The target is a DUF4314 domain-containing protein.

Target sequence: MKNRHTVVEALRALEGKRVELVEMKDPYTKLKPGTKGTVAFVDDMGTLHVDWDTGSKLGLVHGEDDYRVIK

Starting antibody Fv, with its heavy chain (HC) and light chain (LC) each numbered sequentially: VH: EVQLVESGAEVVKPGASVKMSCKASGYTFTKYYIHWIKQTPGQGLEWIGAIHTGSGRTSYTQKFKVKATLTSDKSSSTAYMQLSSLTSEDSAVYFCARGHPRSEDRMYYWGQGTSVTVSS VL: DIVMTQSPASLTVSLGQRATISCRASKSFSEDGEDILHWYQQRPGQPPKLLIYLVDSLESGVPARFNGSGSGTDFTLNIHPVEEEDAATYYCQHFFRDLITFGSGTKLEIK

Predicted starting complex, target first:
Amino acid sequence: MKNRHTVVEALRALEGKRVELVEMKDPYTKLKPGTKGTVAFVDDMGTLHVDWDTGSKLGLVHGEDDYRVIK
Amino acid sequence: EVQLVESGAEVVKPGASVKMSCKASGYTFTKYYIHWIKQTPGQGLEWIGAIHTGSGRTSYTQKFKVKATLTSDKSSSTAYMQLSSLTSEDSAVYFCARGHPRSEDRMYYWGQGTSVTVSS
Amino acid sequence: DIVMTQSPASLTVSLGQRATISCRASKSFSEDGEDILHWYQQRPGQPPKLLIYLVDSLESGVPARFNGSGSGTDFTLNIHPVEEEDAATYYCQHFFRDLITFGSGTKLEIK
């Protein structure tokens, strides 16, 4: 397994990319699986800050939340 | 326990600038946005903007894009707001607040407020 | 830009009765997705406190006598039965993308 610095740098390539929510085990959201958004930026903790098409700013935590990159 | 402690009251002259602080503790400072909210007597709450303290990214309400500048210092876990070209309309209580990385659309923790009085 | 208008601006309610507070958005985002609407309570001399998130979900530690509802442009906070400690100003708050907008506020007094 790569260290966090290497993982975060790889994740930053996702900035500007489209993603789709697959599953989130977080009680703070009502976003549905299949919701799409654009990665605005990736922070040093590996959180993807997403501008969801629904208007949400829900963050994705890599390794905890289930998402896919779409073109 | 999460705490946000704001700097003390300010009395300033019209045309000056003021910089207030919000010292965070009890959590990983760089993981969260810090929001800033203005409250005037009788006018209620106005969202000024927010800063993601880890990345430095900021968002502002259009009204405040020129008036306010949000910064932060990772080493001291402190967020700052500077208000420029002060007028009597800037007299208010200013809160800092924090959300959650998965719900930055709402504020769970609030500072006690910084009172700014612009004396004419 | 969105304007959030609350009504009434103030109300006085007898202990044990129902308080109803309305929050209206100048436009709706329901067609594009989620209604991101929250309610805060602010007691005199204190910062605001989150009560209800995402229209109808109670924040931890908030009594069940607080109830949120609504969709689109019209949202409601109900307090039943009203208790003395509920004397406060209540704000709705909308979110869309990177913008947060507070409602005009409603002051609740207990008689």

All structures and outcomes described here are computed, and none has been measured experimentally.

## Mutant 1: HC H100R and E104F

Introducing H100R and E104F into CDR-H3 increases the predicted affinity for the target. HC R100 lies against target Y28, as the histidine did, while HC F104 rests on target K57, where the glutamate made no lasting contact. The ring may suit the hydrocarbon stem of that lysine, although the two changes cannot be credited separately. Nearby, HC R102 trades its salt bridge with target D26 for a backbone hydrogen bond to G59, and LC Y53 replaces HC Y108 against target Y28. This mutant becomes the current lead.

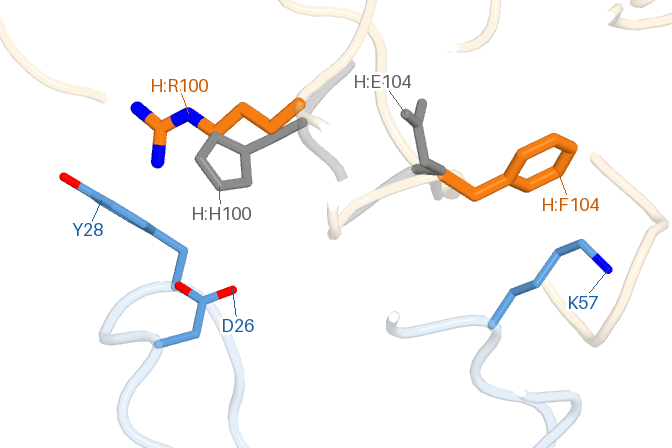
HC H100R and E104F near target D26, Y28 and K57, with old side chains in gray, new ones in orange and target residues in blue. The close-ups each come from a single predicted structure, whose polar contacts are dashed; the discussion ignores those that don't recur across predictions.

## Mutant 2: HC S103T

Applied to the current lead, HC S103T is predicted to be binding-neutral. Serine and threonine both only graze target D26 and L58, so the added methyl group seems to fit without contributing. The serine stays.

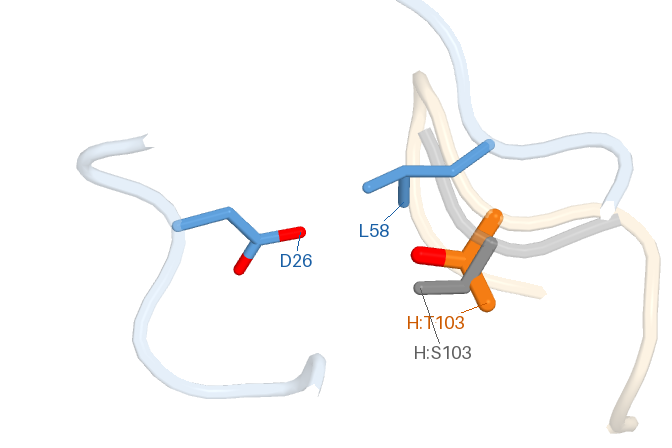
HC S103T beside target D26 and L58.

## Mutant 3: HC H52W and R57L

If H52W and R57L are introduced into CDR-H2, binding is expected to weaken greatly. In the lead, HC H52 lies against target F41 and D43 and hydrogen-bonds to D43, while HC R57 contacts F41 and bonds to the backbone of A40. The mutant cannot be placed reliably on the target. Crowding by tryptophan or the loss of arginine's hydrogen bond could be responsible, and neither change is kept.

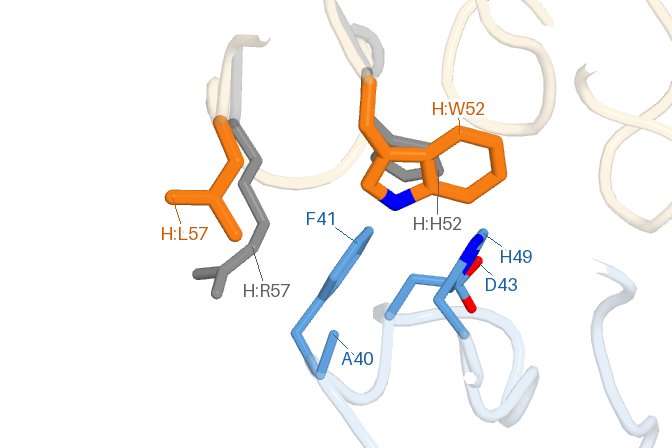
HC H52W and R57L laid onto the earlier design's pose, with target A40, F41, D43 and H49.

## Mutant 4: HC P101F and LC R97K

Together, HC P101F and LC R97K make predicted binding much weaker. In the lead, HC P101 in CDR-H3 only brushes target H49, whereas LC R97 in CDR-L3 rests on target G55 and hydrogen-bonds to the backbones of D53 and G55. No dependable model of the complex emerges, and this pair alone cannot show which change is responsible. It is discarded.

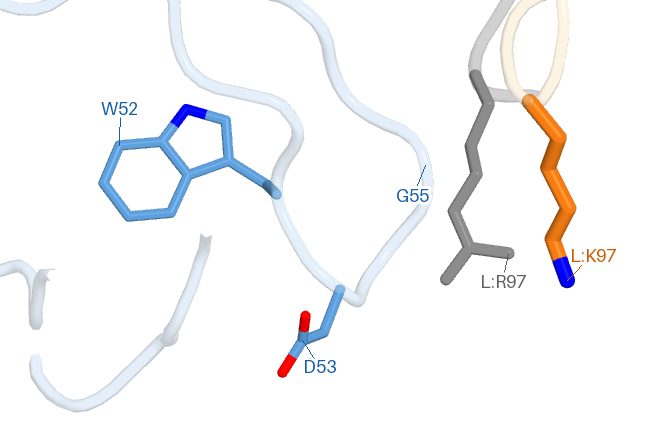
LC R97K near target W52, D53 and G55.

## Mutant 5: HC P101F

Introducing HC P101F alone sharply decreases the predicted affinity. The binding geometry is again uncertain, so this change suffices to explain the previous result. The proline's marginal contact with target H49 says little about why. Its ring may hold CDR-H3 in shape, or there may be no room for phenylalanine. Proline is retained.

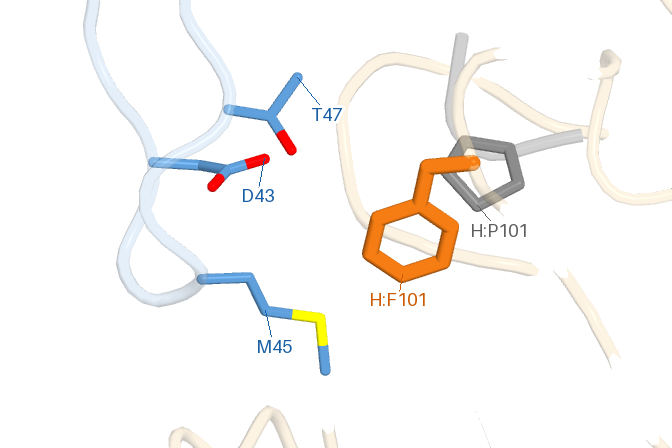
HC P101F with target D43, M45 and T47.

## Mutant 6: LC R97K

Applied by itself to the current lead, LC R97K is neutral for modelled binding. Lysine gives up the hydrogen bond to the backbone of target D53, but still rests on G55 and keeps the main-chain bond to it. The lost bond therefore appears dispensable. The lead keeps its arginine.

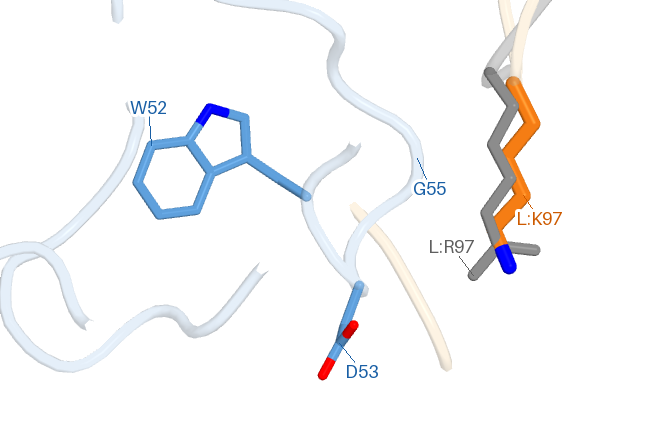
LC R97K alongside target W52, D53 and G55.

## Mutant 7: HC S103W and LC L54G

If HC S103W and LC L54G are introduced, binding is predicted to weaken. The tryptophan packs against target L58, which serine hardly reached. In CDR-L2, glycine keeps the backbone hydrogen bond to target K30 but loses leucine's packing against T29 and K30. HC R100 and R106 also lose hold of target Y28, while HC T28 and LC E34 gain contacts with target M45 and T54, respectively. The losses along the Y28 to K30 loop plausibly outweigh the gains, though either change could be the cause. Both are dropped.

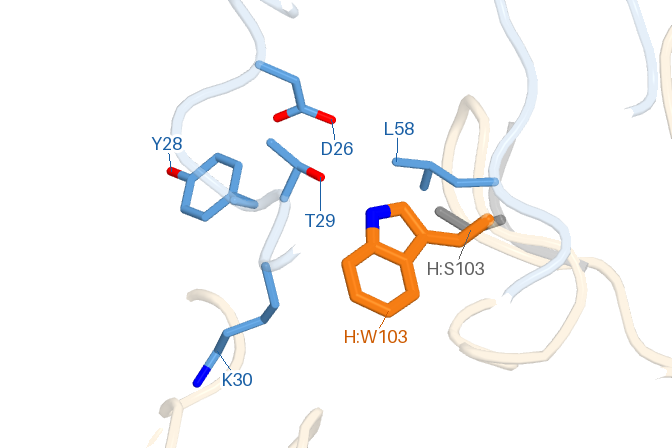
HC S103W with target D26, Y28, T29, K30 and L58.

## Mutant 8: HC S103R

HC S103R makes predicted binding far weaker. Although arginine might seem a natural partner for target D26, which the serine grazes, the mutant has no well-defined position on the target. Taken with the threonine and tryptophan mutants, this suggests a confined site suited to small residues. Serine remains.

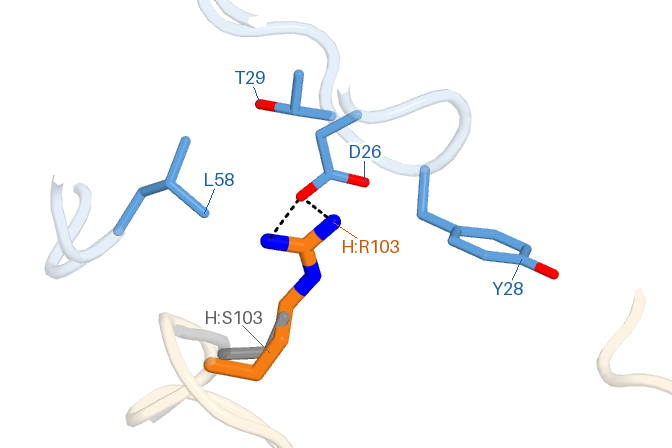
HC S103R near target D26, Y28, T29 and L58.

## Mutant 9: HC R100Q

Introducing HC R100Q lowers the predicted affinity. Arginine lies against target Y28, whereas glutamine finds no stable partner. Both arginine and the original histidine offer a broad, flat group to the tyrosine ring, which the smaller amide may be unable to match. The lead retains R100.

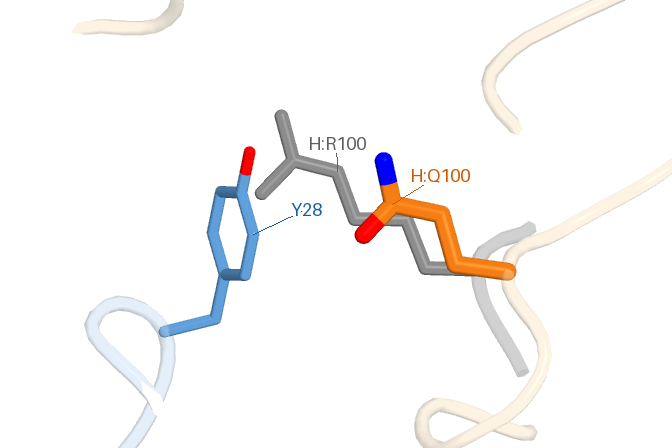
HC R100Q beside target Y28.

## Mutant 10: LC E34D and R97G

Applied to the current lead, LC E34D and R97G disfavor predicted binding. In CDR-L1, aspartate preserves the main-chain hydrogen bond to target T54 and adds another bond to that residue. LC G97, however, loses arginine's hydrogen bonds and packing, and only skims target G55 and K57. Since lysine is tolerated there, a long side chain may help to seat CDR-L3, but an effect of E34D cannot be excluded. Neither is adopted.

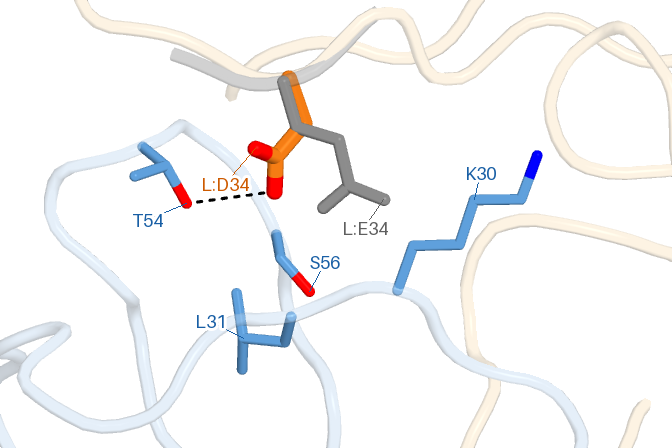
LC E34D with target K30, L31, T54 and S56.

## Mutant 11: HC H52R

If HC H52R is introduced, binding is expected to weaken severely. Histidine fits against target F41 and hydrogen-bonds to D43, but with arginine the complex is no longer modelled with confidence, despite the acidic neighbor. Both larger replacements tried here give this result, tryptophan in combination with another change, so the compact ring probably matters. Histidine stays.

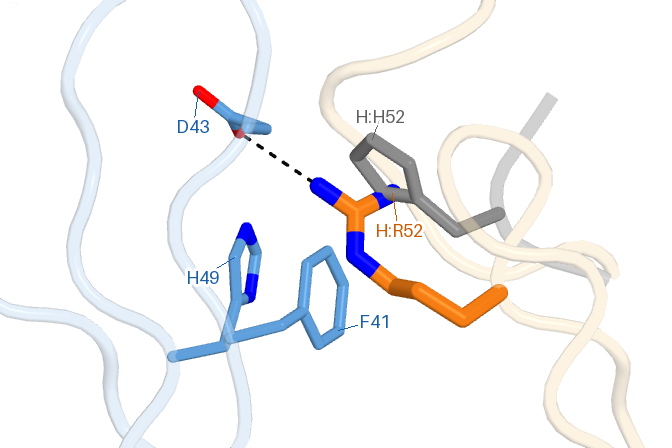
HC H52R near target F41, D43 and H49.

## Mutant 12: LC G33A

LC G33A makes predicted binding stronger. Glycine and alanine at this CDR-L1 position both make only glancing contact with target T54, so the contacts do not explain the gain. Alanine may restrict the flexibility of the loop. The change is carried into the current lead.

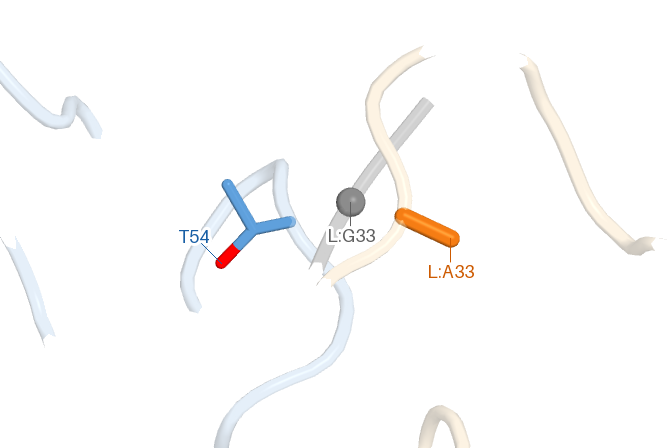
LC G33A beside target T54.

## Mutant 13: HC R102W and LC D98K

Introducing HC R102W and LC D98K greatly decreases the predicted affinity. In the lead, HC R102 forms salt bridges with target E64 and D65, bonds to the backbone of G59, and packs against D26, G59 and V61. LC D98 sits near the like-charged target D51 but pairs with K57. The mutant yields no trustworthy placement. Tryptophan cannot form the salt bridges and lysine would face another lysine, so either change could be harmful. Both are set aside.

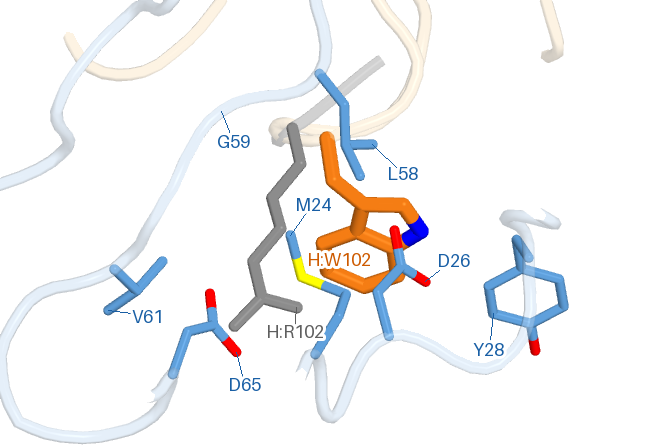
HC R102W laid onto the earlier design's pose, with target residues including D26, G59, V61 and D65.

## Mutant 14: LC R97K with A33

Applied to the lead that now carries LC A33, LC R97K is again predicted to be binding-neutral. The contacts with target G55 persist and the bond to D53 disappears. LC D98 also no longer lies close to target D51, with no evident net benefit. Arginine is kept.

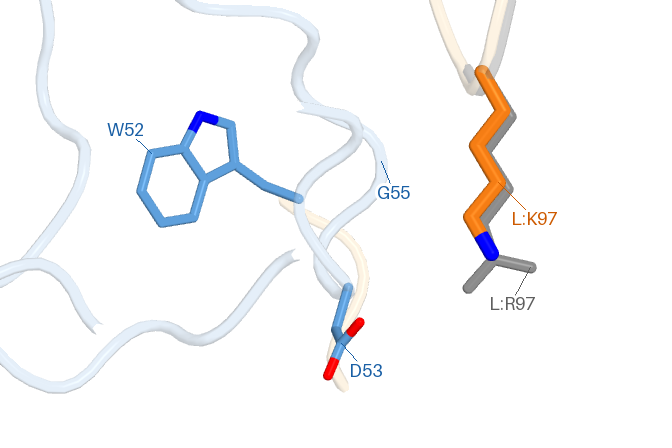
LC R97K with target W52, D53 and G55.

## Mutant 15: HC F104M

If HC F104M is introduced, binding is predicted to improve. Methionine packs against target K57 as phenylalanine did, so an aromatic ring is not required. Around it, HC R100 gains a salt bridge with target D26 and a hydrogen bond to the backbone of Y28, and HC H52 reaches target H49. HC R102 gives up its packing on D26 and its salt bridge with E64. The flexible nonpolar side chain may let CDR-H3 settle more favorably. This mutant becomes the current lead.

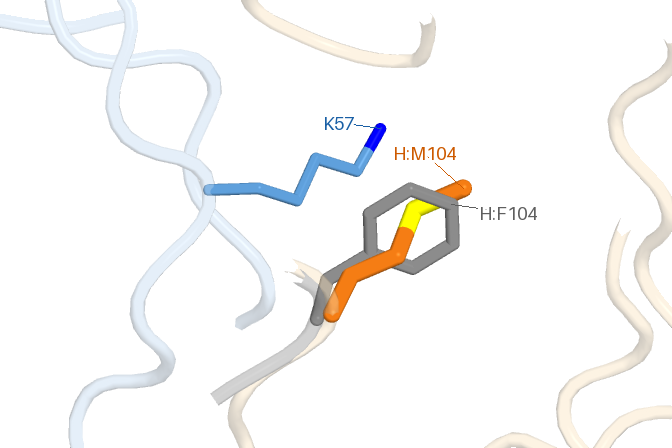
HC F104M against target K57.

## Mutant 16: HC R102H

HC R102H makes modelled binding weaker. Histidine keeps the main-chain bond to target G59 and the contact with V61, and adds a hydrogen bond to T47. It loses the salt bridges with target D26 and D65, however, and HC R100 loses its bond to the Y28 backbone. Consistent with the tryptophan-containing mutant, this acidic patch seems to call for a long, positively charged side chain. R102 is retained.

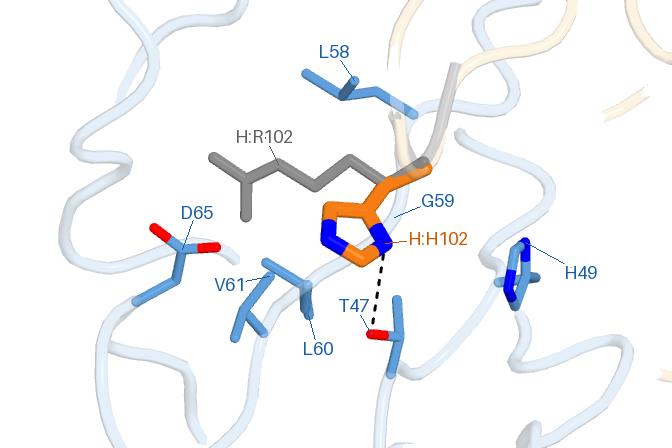
HC R102H with target residues including T47, G59, V61 and D65.

## Mutant 17: LC Y53Q and R97K

Introducing LC Y53Q and R97K reduces the predicted affinity. The framework residue LC Y53 packs against target Y28, which glutamine scarcely touches. LC K97 keeps the G55 contacts but lacks the bond that arginine now makes to the backbone of target W52, and HC H52 loses contact with H49. Because R97K alone is neutral in earlier leads, the lost aromatic packing is the likelier cause. The pair is not kept.

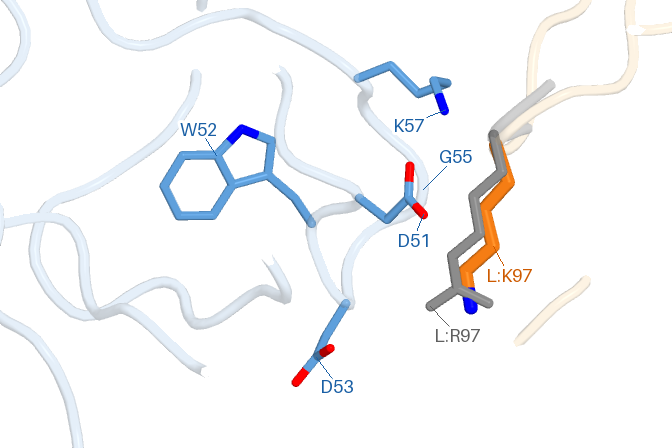
LC R97K among target D51, W52, D53, G55 and K57.

## Mutant 18: HC K31G

Applied to the current lead, HC K31G has little effect on predicted binding. The CDR-H1 lysine only brushes target M45, and glycine makes no persistent contact. HC H52 again loses its contact with target H49, suggesting that neither interaction contributes much. The lead is unchanged.

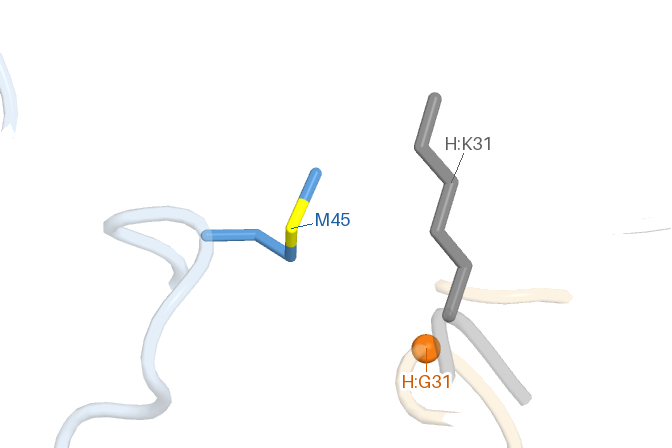
HC K31G near target M45.

## What the predictions favor

The best design is mutant 15, which carries HC H100R, HC E104M and LC G33A relative to the start. Its predicted binding is far better than that of the starting design, and its interface is modelled with confidence.

Final sequence: VH: EVQLVESGAEVVKPGASVKMSCKASGYTFTKYYIHWIKQTPGQGLEWIGAIHTGSGRTSYTQKFKVKATLTSDKSSSTAYMQLSSLTSEDSAVYFCARGRPRSMDRMYYWGQGTSVTVSS VL: DIVMTQSPASLTVSLGQRATISCRASKSFSEDAEDILHWYQQRPGQPPKLLIYLVDSLESGVPARFNGSGSGTDFTLNIHPVEEEDAATYYCQHFFRDLITFGSGTKLEIK

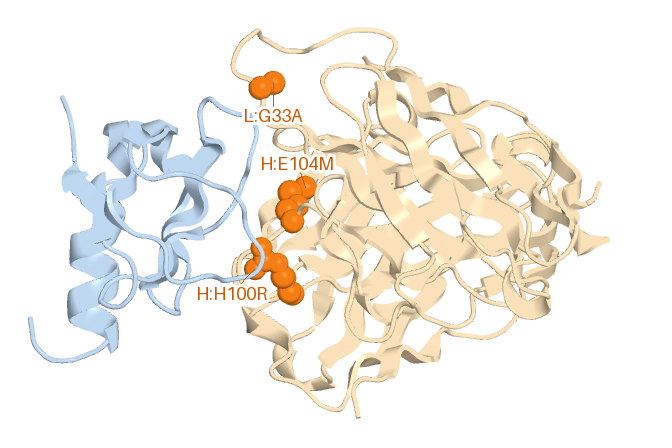
The whole final complex, with the target in pale blue, the binder in pale orange and the side chains that differ from the start as orange spheres.

The predictions favor arginines at HC 100 and 102 facing target D26, with R102 also reaching D65 and the backbone of G59. Target Y28 appears to want flat partners, supplied by HC R100 and LC Y53. Target K57 is best met by a flexible nonpolar residue, methionine, at HC 104, alongside the salt bridge from LC D98, while the F41 and D43 surface suits the compact histidine at HC 52. On the light chain, the models prefer alanine to glycine at 33 and accept either arginine or lysine at 97 against target G55. Leucine at LC 54, against target T29 and K30, also seems worth keeping, although it is only changed as part of a pair.

The predictions argue against enlarging HC H52 or P101, placing a large residue at HC 103, removing the charge at HC 100 or 102, and stripping the side chains that pack along the target's Y28 to K30 loop. A nearby acidic residue is not enough to justify an arginine, which apparently also needs room to fit.